A tryptophan near the target's C-terminus is the most distinctive residue of this site, which also takes in a hydrophobic loop, a short stretch of strand and the start of a helix. The target is a BLUF domain-containing protein from Rhodothermales, and the sequence may represent just one domain of it.

Target sequence: MYALLYRSRARPGLLASDLNHIIETAEARNSDLDVTGLLLYGQLAVVPGAPGEFVQWIEGTEEAVEGLYAEIATDKRHFDPEVLARGPIRELQGANGAFVPSGRLFPTWSMGLVRLSELPATLSGFLEFARDWDRQVATMA

The starting design was a 65-residue minibinder: MIEALKRRLGLIAETMAEIRGTIEALKGDPAQNEHMKQLLRLLQRQYRDFAARLREAERAERARQ

The two are predicted to dock like this:
């Protein structure tokens, strides 16, 4: 399986209704594409309207993942997207062998809201975060 | 696994408390107040999801004993 990890900055003025719309459309679309993963949105809760940040891992076939990212990269709800990693999942996880042999980190696609301070900034940081976020991957425990 | 779920629930609860404080502070700004209330509803859904996972993990642990 193939994956892509990116981060981006949410558009100033992004509303919770925009987040709801993202969830609804992404759940259906990603299921149809057999894309699984995790979208994280982080925001400072004490500063309403302050821009948040996105971090997303999408996984599936290379064609599905790269095609989906091409659409994501032009989405007006965020800007300055930066790919942190892309490629075959077993190569991204490195030599430590912590991941499930199924070739996927996540059983479905989902979204999580977190504190801005929790957002991973690197591939290794994201992989550590993912281990604690979804425990359906038994070999990670 | 149970400990990680409890830790996540704690973080979600702390974030919800911070958002409730922000909602209180924004009584004079209805648009921003509603925005924060919608964020709170999304987190409440997330909390229930992790809480259900924790209950399932605890049942499975008891069944093995």
């Amino acid at each position: 399986m193939y994956a892509l990890l990116y981060r981006s900055r949410a558009r100033p003025g992004l509303l919770a209704s925009d987040l709801n719309h993202i969830i609804e459309t992404a759940e259906a679309r990603n299921s149809d594409l057999d894309v699984t993963g995790l979208l994280l949105y982080g925001q400072l809760a004490v500063v309403p309207g302050a821009p948040g940040e996105f971090v997303q891992w999408i996984e599936g076939t290379e064609e599905a993942v790269e095609g989906l990212y091409a659409e994501i990269a032009t989405d007006k709800r965020h800007f300055d997207p930066e790919v942190l990693a892309r490629g075959p999942i077993r190569e991204l996880q490195g030599a430590n062998g912590a991941f499930v042999p199924s070739g996927r980190l996540f059983p479905t696609w989902s979204m999580g809201l977190v504190r801005l301070s929790e957002l991973p900034a690197t591939l290794s940081g994201f992989l550590e975060f993912a281990r604690d976020w979804d425990r359906q991957v038994a070999t990670m425990a | 696994m149970i400990e990680a779920l409890k830790r996540r629930l704690g973080l979600i609860a702390e974030t919800m408390a911070e958002i409730r404080g922000t909602i209180e502070a924004l009584k004079g700004d209805p648009a921003q107040n509603e925005h924060m209330k919608q964020l709170l509803r999304l987190l409440q859904r997330q909390y229930r999801d992790f809480a259900a996972r924790l209950r399932e993990a605890e049942r499975a642990e008891r069944a093995r004993q």

All structures and changes in binding described here came from computation rather than experiment.

The binder began with two helices against the target. On helix 1, R8 paired with target E118 and lay against the tryptophan, W133, while E14 and E18 paired with target R115. Binder I19, T22, L26, Q32 and M36 gathered around the target loop from A45 to P48. Helix 2 ran from target L15 and A16, past the strand at L113, to W133.

## Round 1: Q38->T

The swap Q38->T on helix 2 left predicted binding about unchanged. Glutamine had rested against target A16 and hydrogen-bonded to the backbone of S17. The shorter threonine kept only the A16 contact, which suggests that the hydrogen bond contributed little. The starting design remained the running best.

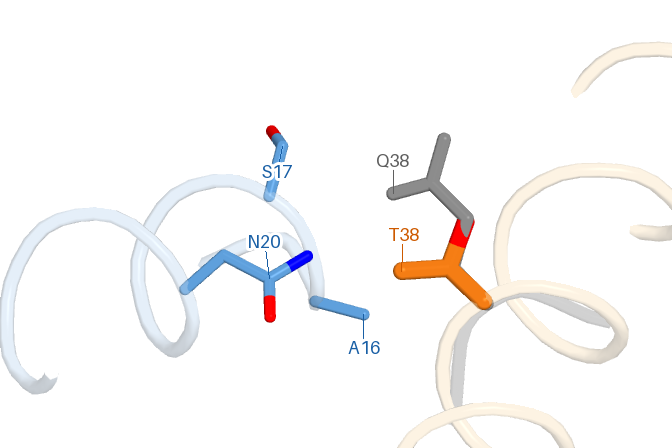
Q38->T beside target A16, S17 and N20, with the old side chain in gray, the new one in orange and target residues in blue. The close-ups each come from a single predicted structure, whose polar contacts are dashed; the text counts only contacts that most of the models share.

## Round 2: H35->V

With H35->V on helix 2, computed binding went down. Histidine had touched target L15 and A16 and hydrogen-bonded to the A16 backbone. Valine, whose side chain cannot form such a bond, kept only L15. Binder I19 and T22 picked up contacts along target V46 and V47, apparently without making up the loss.

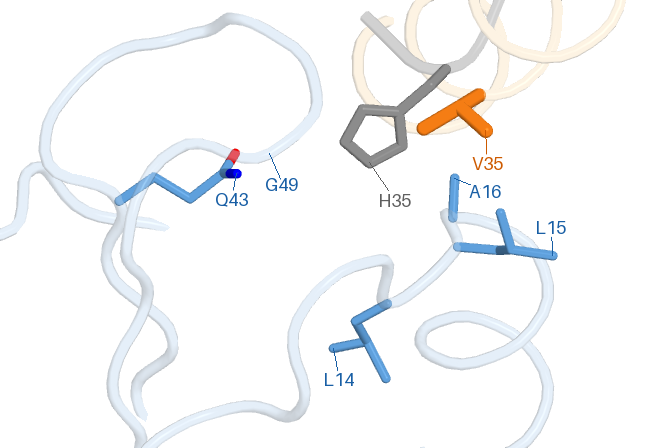
H35->V with target L15, A16 and Q43.

## Round 3: Q46->I

Q46->I, farther along helix 2, brought a large predicted loss. Glutamine had hydrogen-bonded to the backbone of target L113 and leaned on W133. The variant could not be placed reliably on the target, so its contacts are unknown, but removing a polar partner for the strand backbone is a plausible cause.

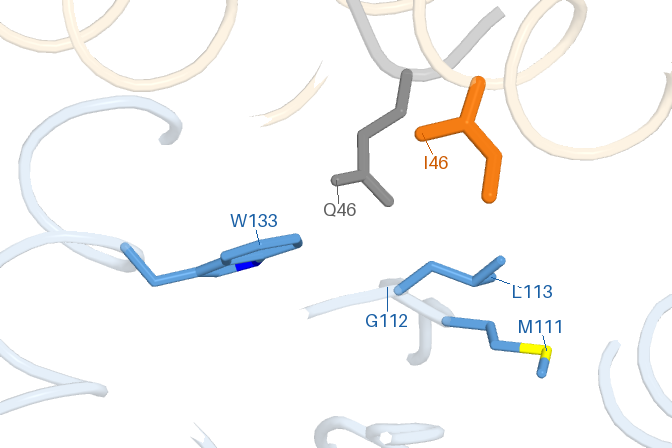
Q46->I near target M111, G112, L113 and W133.

## Round 4: L39->T

L39->T on helix 2 was predicted to diminish binding. Leucine had sat against target A16, whereas threonine only grazed A16 and L113. A smaller, more polar side chain probably covered this nonpolar patch less well.

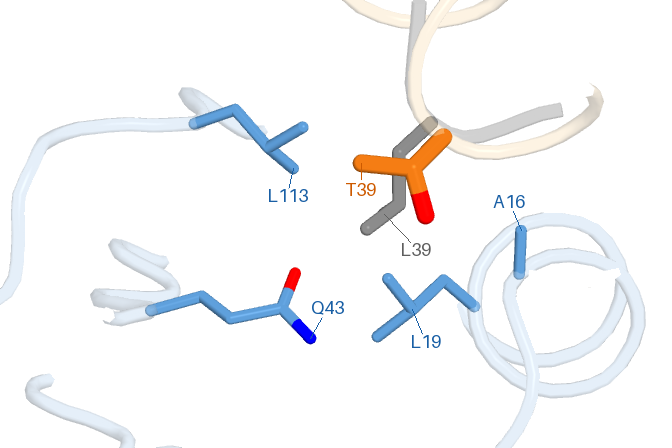
L39->T among target A16, L19, Q43 and L113.

## Round 5: H35->N

H35->N produced a large predicted gain and became the running best. Asparagine kept the contact with target L15 and the hydrogen bond to the A16 backbone, while giving up histidine's packing against A16. Elsewhere, binder I19 and T22 engaged target V46, binder Q38 lost its bond to target S17, and binder L39 eased away from target A16.

Valine at this position had brought similar V46 contacts yet fared worse. The likely advantage of asparagine was that it combined a smaller size with the ability to keep the backbone hydrogen bond.

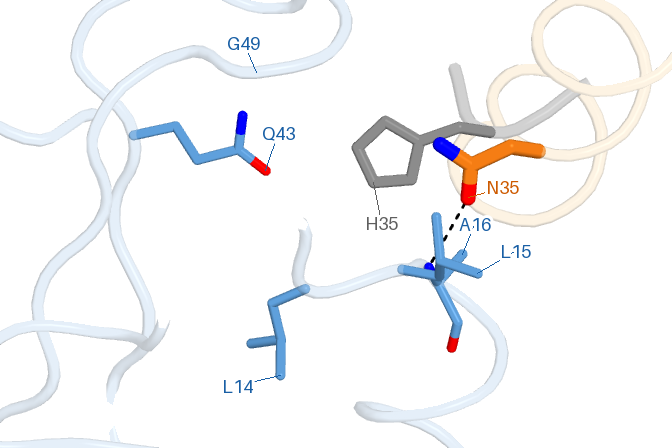
H35->N with target L15, A16 and Q43.

## Round 6: Q32->H

Predicted binding was reduced when Q32->H was added to the running best, which now carried N35. Both glutamine and histidine, early in helix 2, lay against target P48. The contacts therefore do not explain the loss.

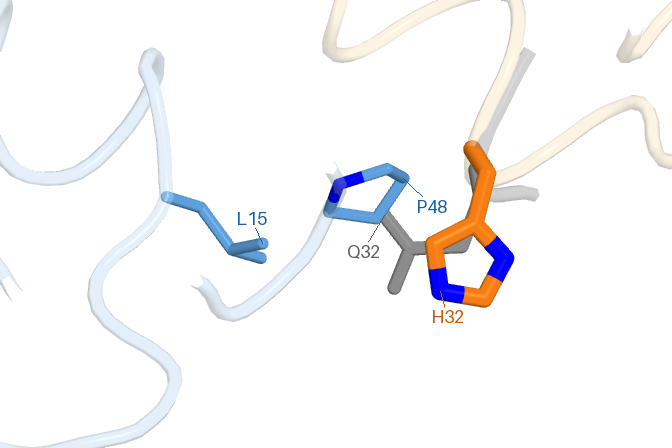
Q32->H beside target L15 and P48.

## Round 7: L26->F

Computed binding went down with L26->F, late in helix 1. Leucine had rested on target P48, but phenylalanine found no lasting contact. Binder T22 also lost its hydrogen bond to the target V46 backbone, although binder Q38 regained its bond to target S17. The rigid ring may have fitted poorly beside the loop.

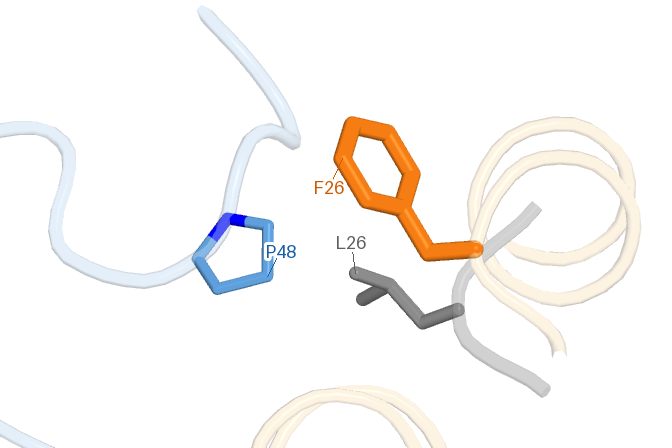
L26->F and target P48.

## Round 8: R8->F

R8->F on helix 1 led to a predicted loss. Arginine had formed a salt bridge with target E118 while lying against W133. Phenylalanine touched target F129, D132 and W133, and binder L11 came against target E118. The extra packing seems to have been worth less than the charge pair it replaced.

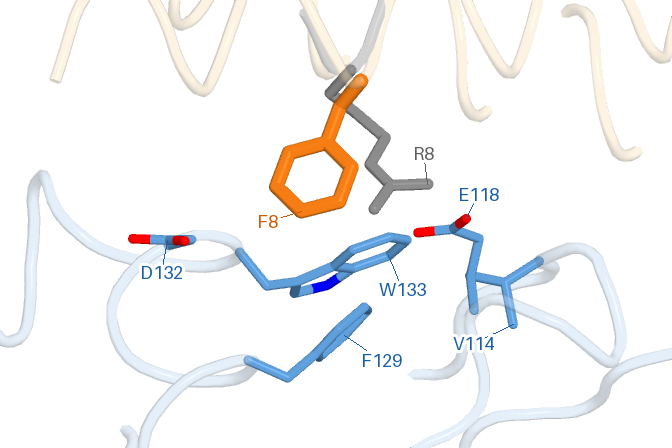
R8->F among target E118, F129, D132 and W133.

## Round 9: I19->D

The helix 1 swap I19->D was predicted to diminish binding. Isoleucine's nonpolar contact with target V46 gave way to a hydrogen bond from aspartate to target Q43. Binder T22 shifted its backbone bond from target V46 to A45, and binder E14 and L39 regained contacts with target R115 and A16, respectively. Placing a charge beside the hydrophobic loop probably cost more than these contacts returned.

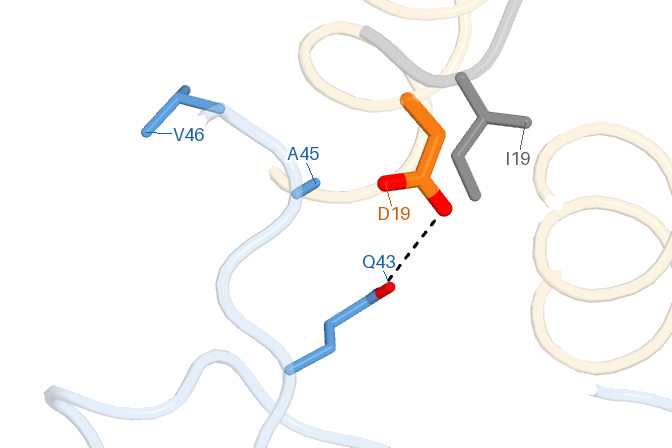
I19->D near target Q43, A45 and V46.

## Round 10: Q38->R

With Q38->R, computed binding went down sharply. In the running best, glutamine only brushed target A16, S17 and N20, and the arginine variant yielded no trustworthy bound arrangement. Since threonine had been tolerated earlier, added length or charge is a likelier cause than the removal of glutamine.

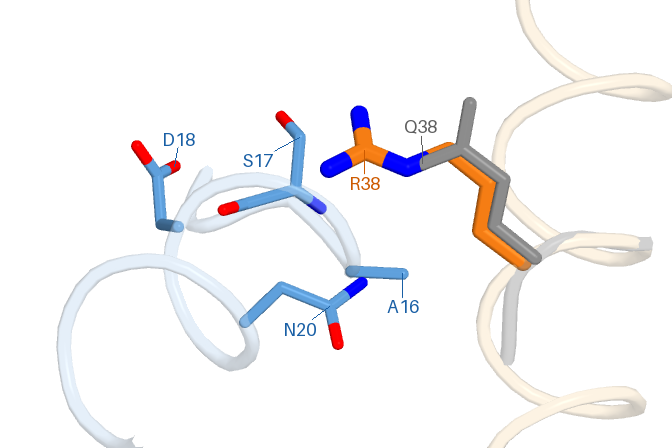
Q38->R, with the variant laid onto the earlier design's pose, near target A16, S17, D18 and N20.

## Round 11: Q46->W

Predicted binding was greatly reduced by Q46->W. The swap removed the amide that bonded to the target L113 backbone, and, as with isoleucine, no dependable complex emerged. Similar results from a branched side chain and a large ring suggest that this position depended on glutamine's shape and hydrogen bonding.

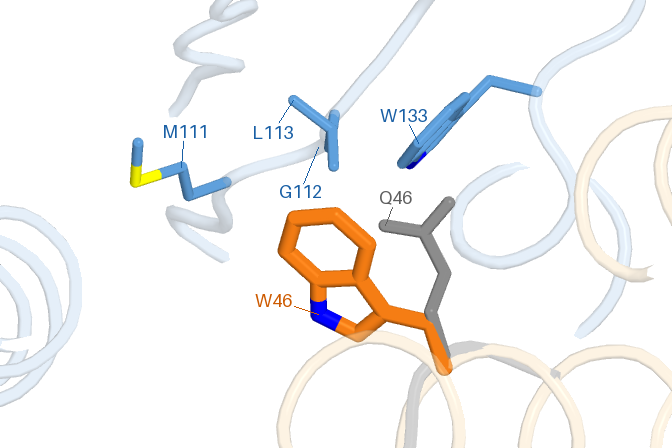
Q46->W near target M111, G112, L113 and W133.

## Round 12: L39->F

L39->F made no clear difference to computed binding. Leucine had only skimmed the target in the running best, while phenylalanine settled against target L15, A16 and L19. Binder L42 lost its contact with target N20, perhaps offsetting the added packing. The running best kept leucine.

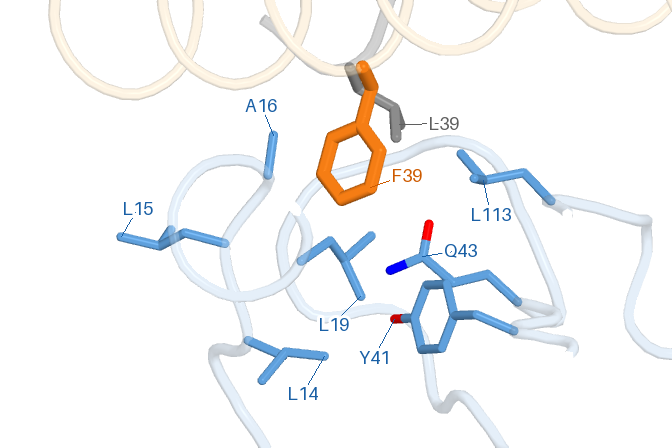
L39->F among target L15, A16, L19, Q43 and L113.

## Round 13: Q38->W

A large predicted loss followed Q38->W. Where glutamine had hardly reached the target, tryptophan pressed against A16, L19, N20 and I23. Binder N35 and Q46 gained contacts with target A16 and G112, respectively, while binder L42 lost target N20. These contacts do not readily explain so large a drop, though the arginine result also points to poor tolerance of bulk here.

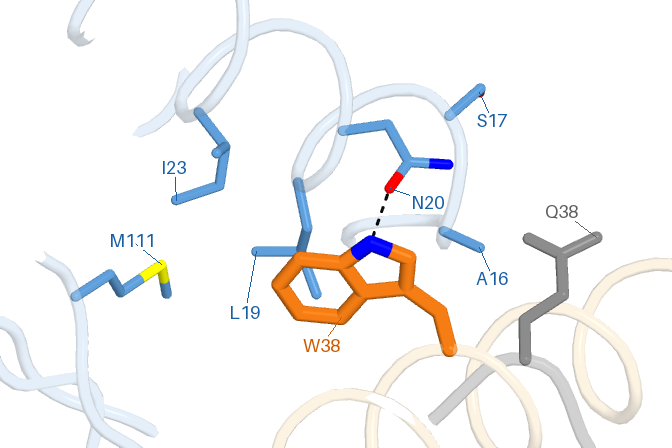
Q38->W beside target A16, L19, N20 and I23.

## Round 14: Q32->F

Q32->F was predicted to diminish binding substantially. Phenylalanine met target P48 just as glutamine had, but binder T22 lost its bond to the target V46 backbone, while binder Q38 regained its bond to target S17. Together with the histidine result, this suggests that a flexible polar side chain suited the position better than a ring.

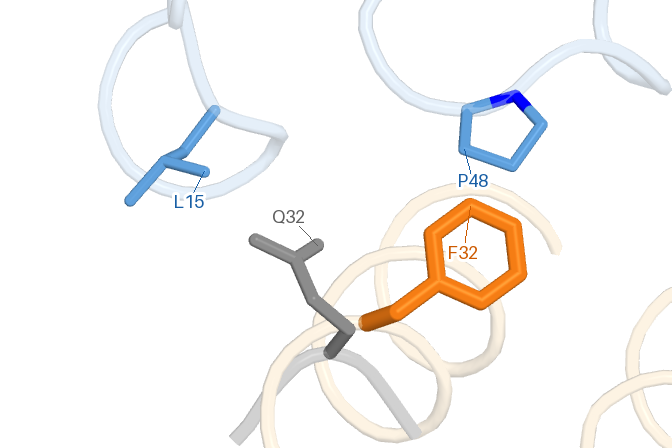
Q32->F beside target L15 and P48.

## Round 15: E18->R

Computed binding went down steeply with E18->R on helix 1. Glutamate had formed a salt bridge with target R115, and the swap put a positive charge next to that same arginine. Binder E14 took up a pairing with R115, while binder Q46 lost contact with target W133. Turning attraction into repulsion is the most likely explanation.

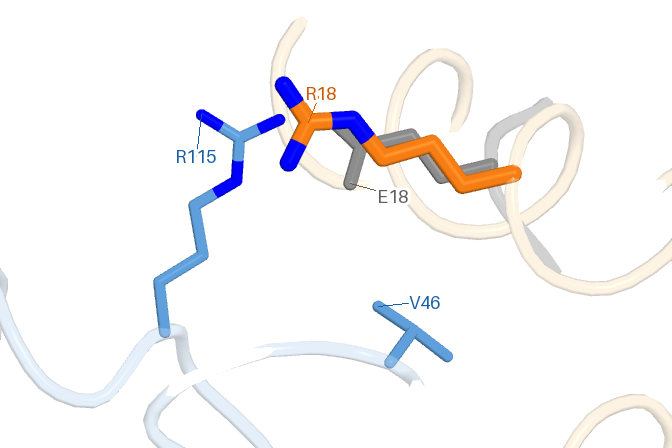
E18->R with target V46 and R115.

## Round 16: L43->H

L43->H on helix 2 was predicted to boost binding, and it joined N35 in the running best. Histidine lay against target L113, as leucine had. The differences appeared elsewhere: binder L5 and F50 gained contacts with target Q136, and binder Q46 moved off target W133. A small change in seating against the target's C-terminal helix may account for the gain, which the local contact does not explain.

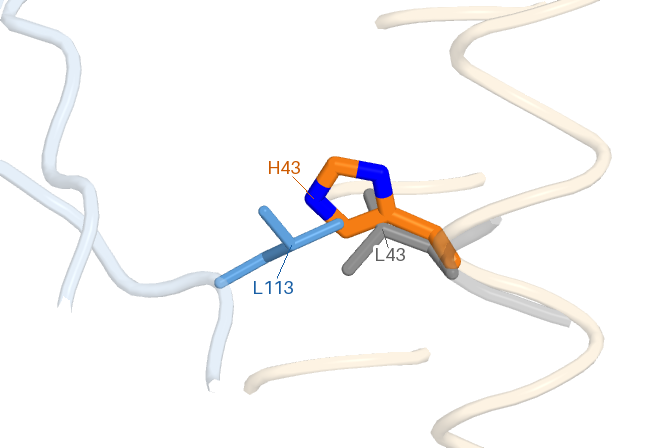
L43->H and target L113.

## Round 17: M36->D

M36->D on helix 2 reduced predicted binding and was not kept. Methionine had covered target V46 and P48, whereas aspartate held no stable contact. Binder T22, L26 and F50 also lost their packing against target V47, P48 and Q136, respectively, although binder Q38 and R53 gained hydrogen bonds to the target backbone. A short, charged side chain probably loosened the nonpolar cluster around the loop.

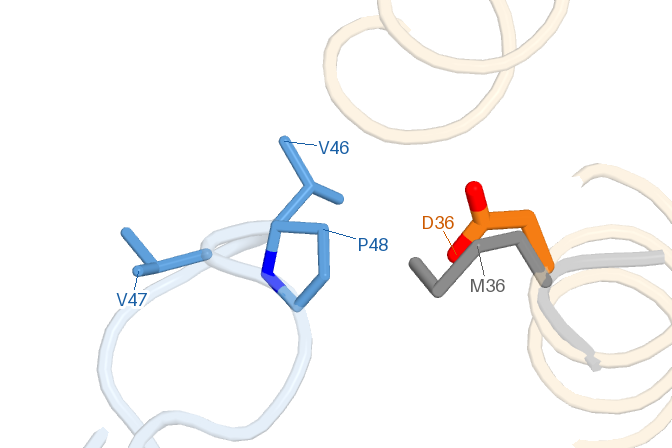
M36->D near target V46, V47 and P48.

## The resulting design

The overall best design carried H35->N and L43->H, and its predicted binding was greatly improved over the start, with a confidently modelled interface.

Final sequence: MIEALKRRLGLIAETMAEIRGTIEALKGDPAQNENMKQLLRLHQRQYRDFAARLREAERAERARQ

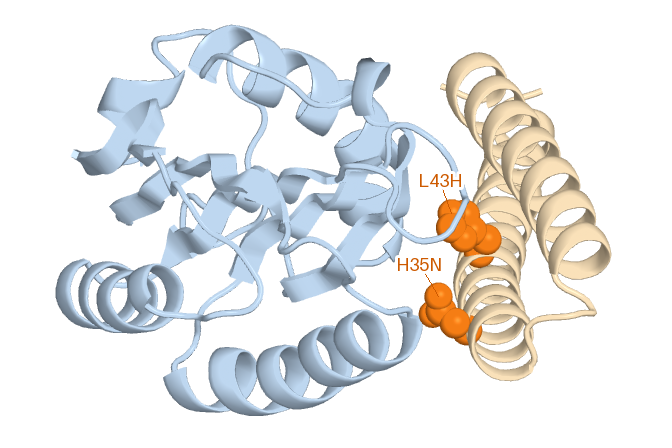
The whole final complex, with the target in pale blue, the binder in pale orange and the side chains from H35->N and L43->H as orange spheres.

## What this target wants

The predictions favor amide side chains that hydrogen-bond to the target backbone: asparagine at binder position 35 for target A16, and glutamine at 46 for target L113. They also favor complementary charges on helix 1, with binder E18 facing target R115 and binder R8 pairing with target E118 beside W133. Hydrophobic replacements at 8, 35 and 46, and charge reversal at 18, all lowered computed binding.

Around the target loop from V46 to P48, the predictions favor nonaromatic, nonpolar side chains at binder I19, L26 and M36, with glutamine at 32. Aspartate at 19 or 36 and rings at 26 or 32 are best avoided. Binder T22, L42 and F50 also sat in the modelled interface but were never varied.

In the middle of helix 2, the predictions favor histidine over leucine at 43, a sizeable hydrophobic residue such as leucine or phenylalanine at 39, and a modest polar one such as glutamine or threonine at 38, where arginine and tryptophan were strongly disfavored. Adding aromatic bulk for extra packing at 8, 38 or 39 did not improve predicted binding.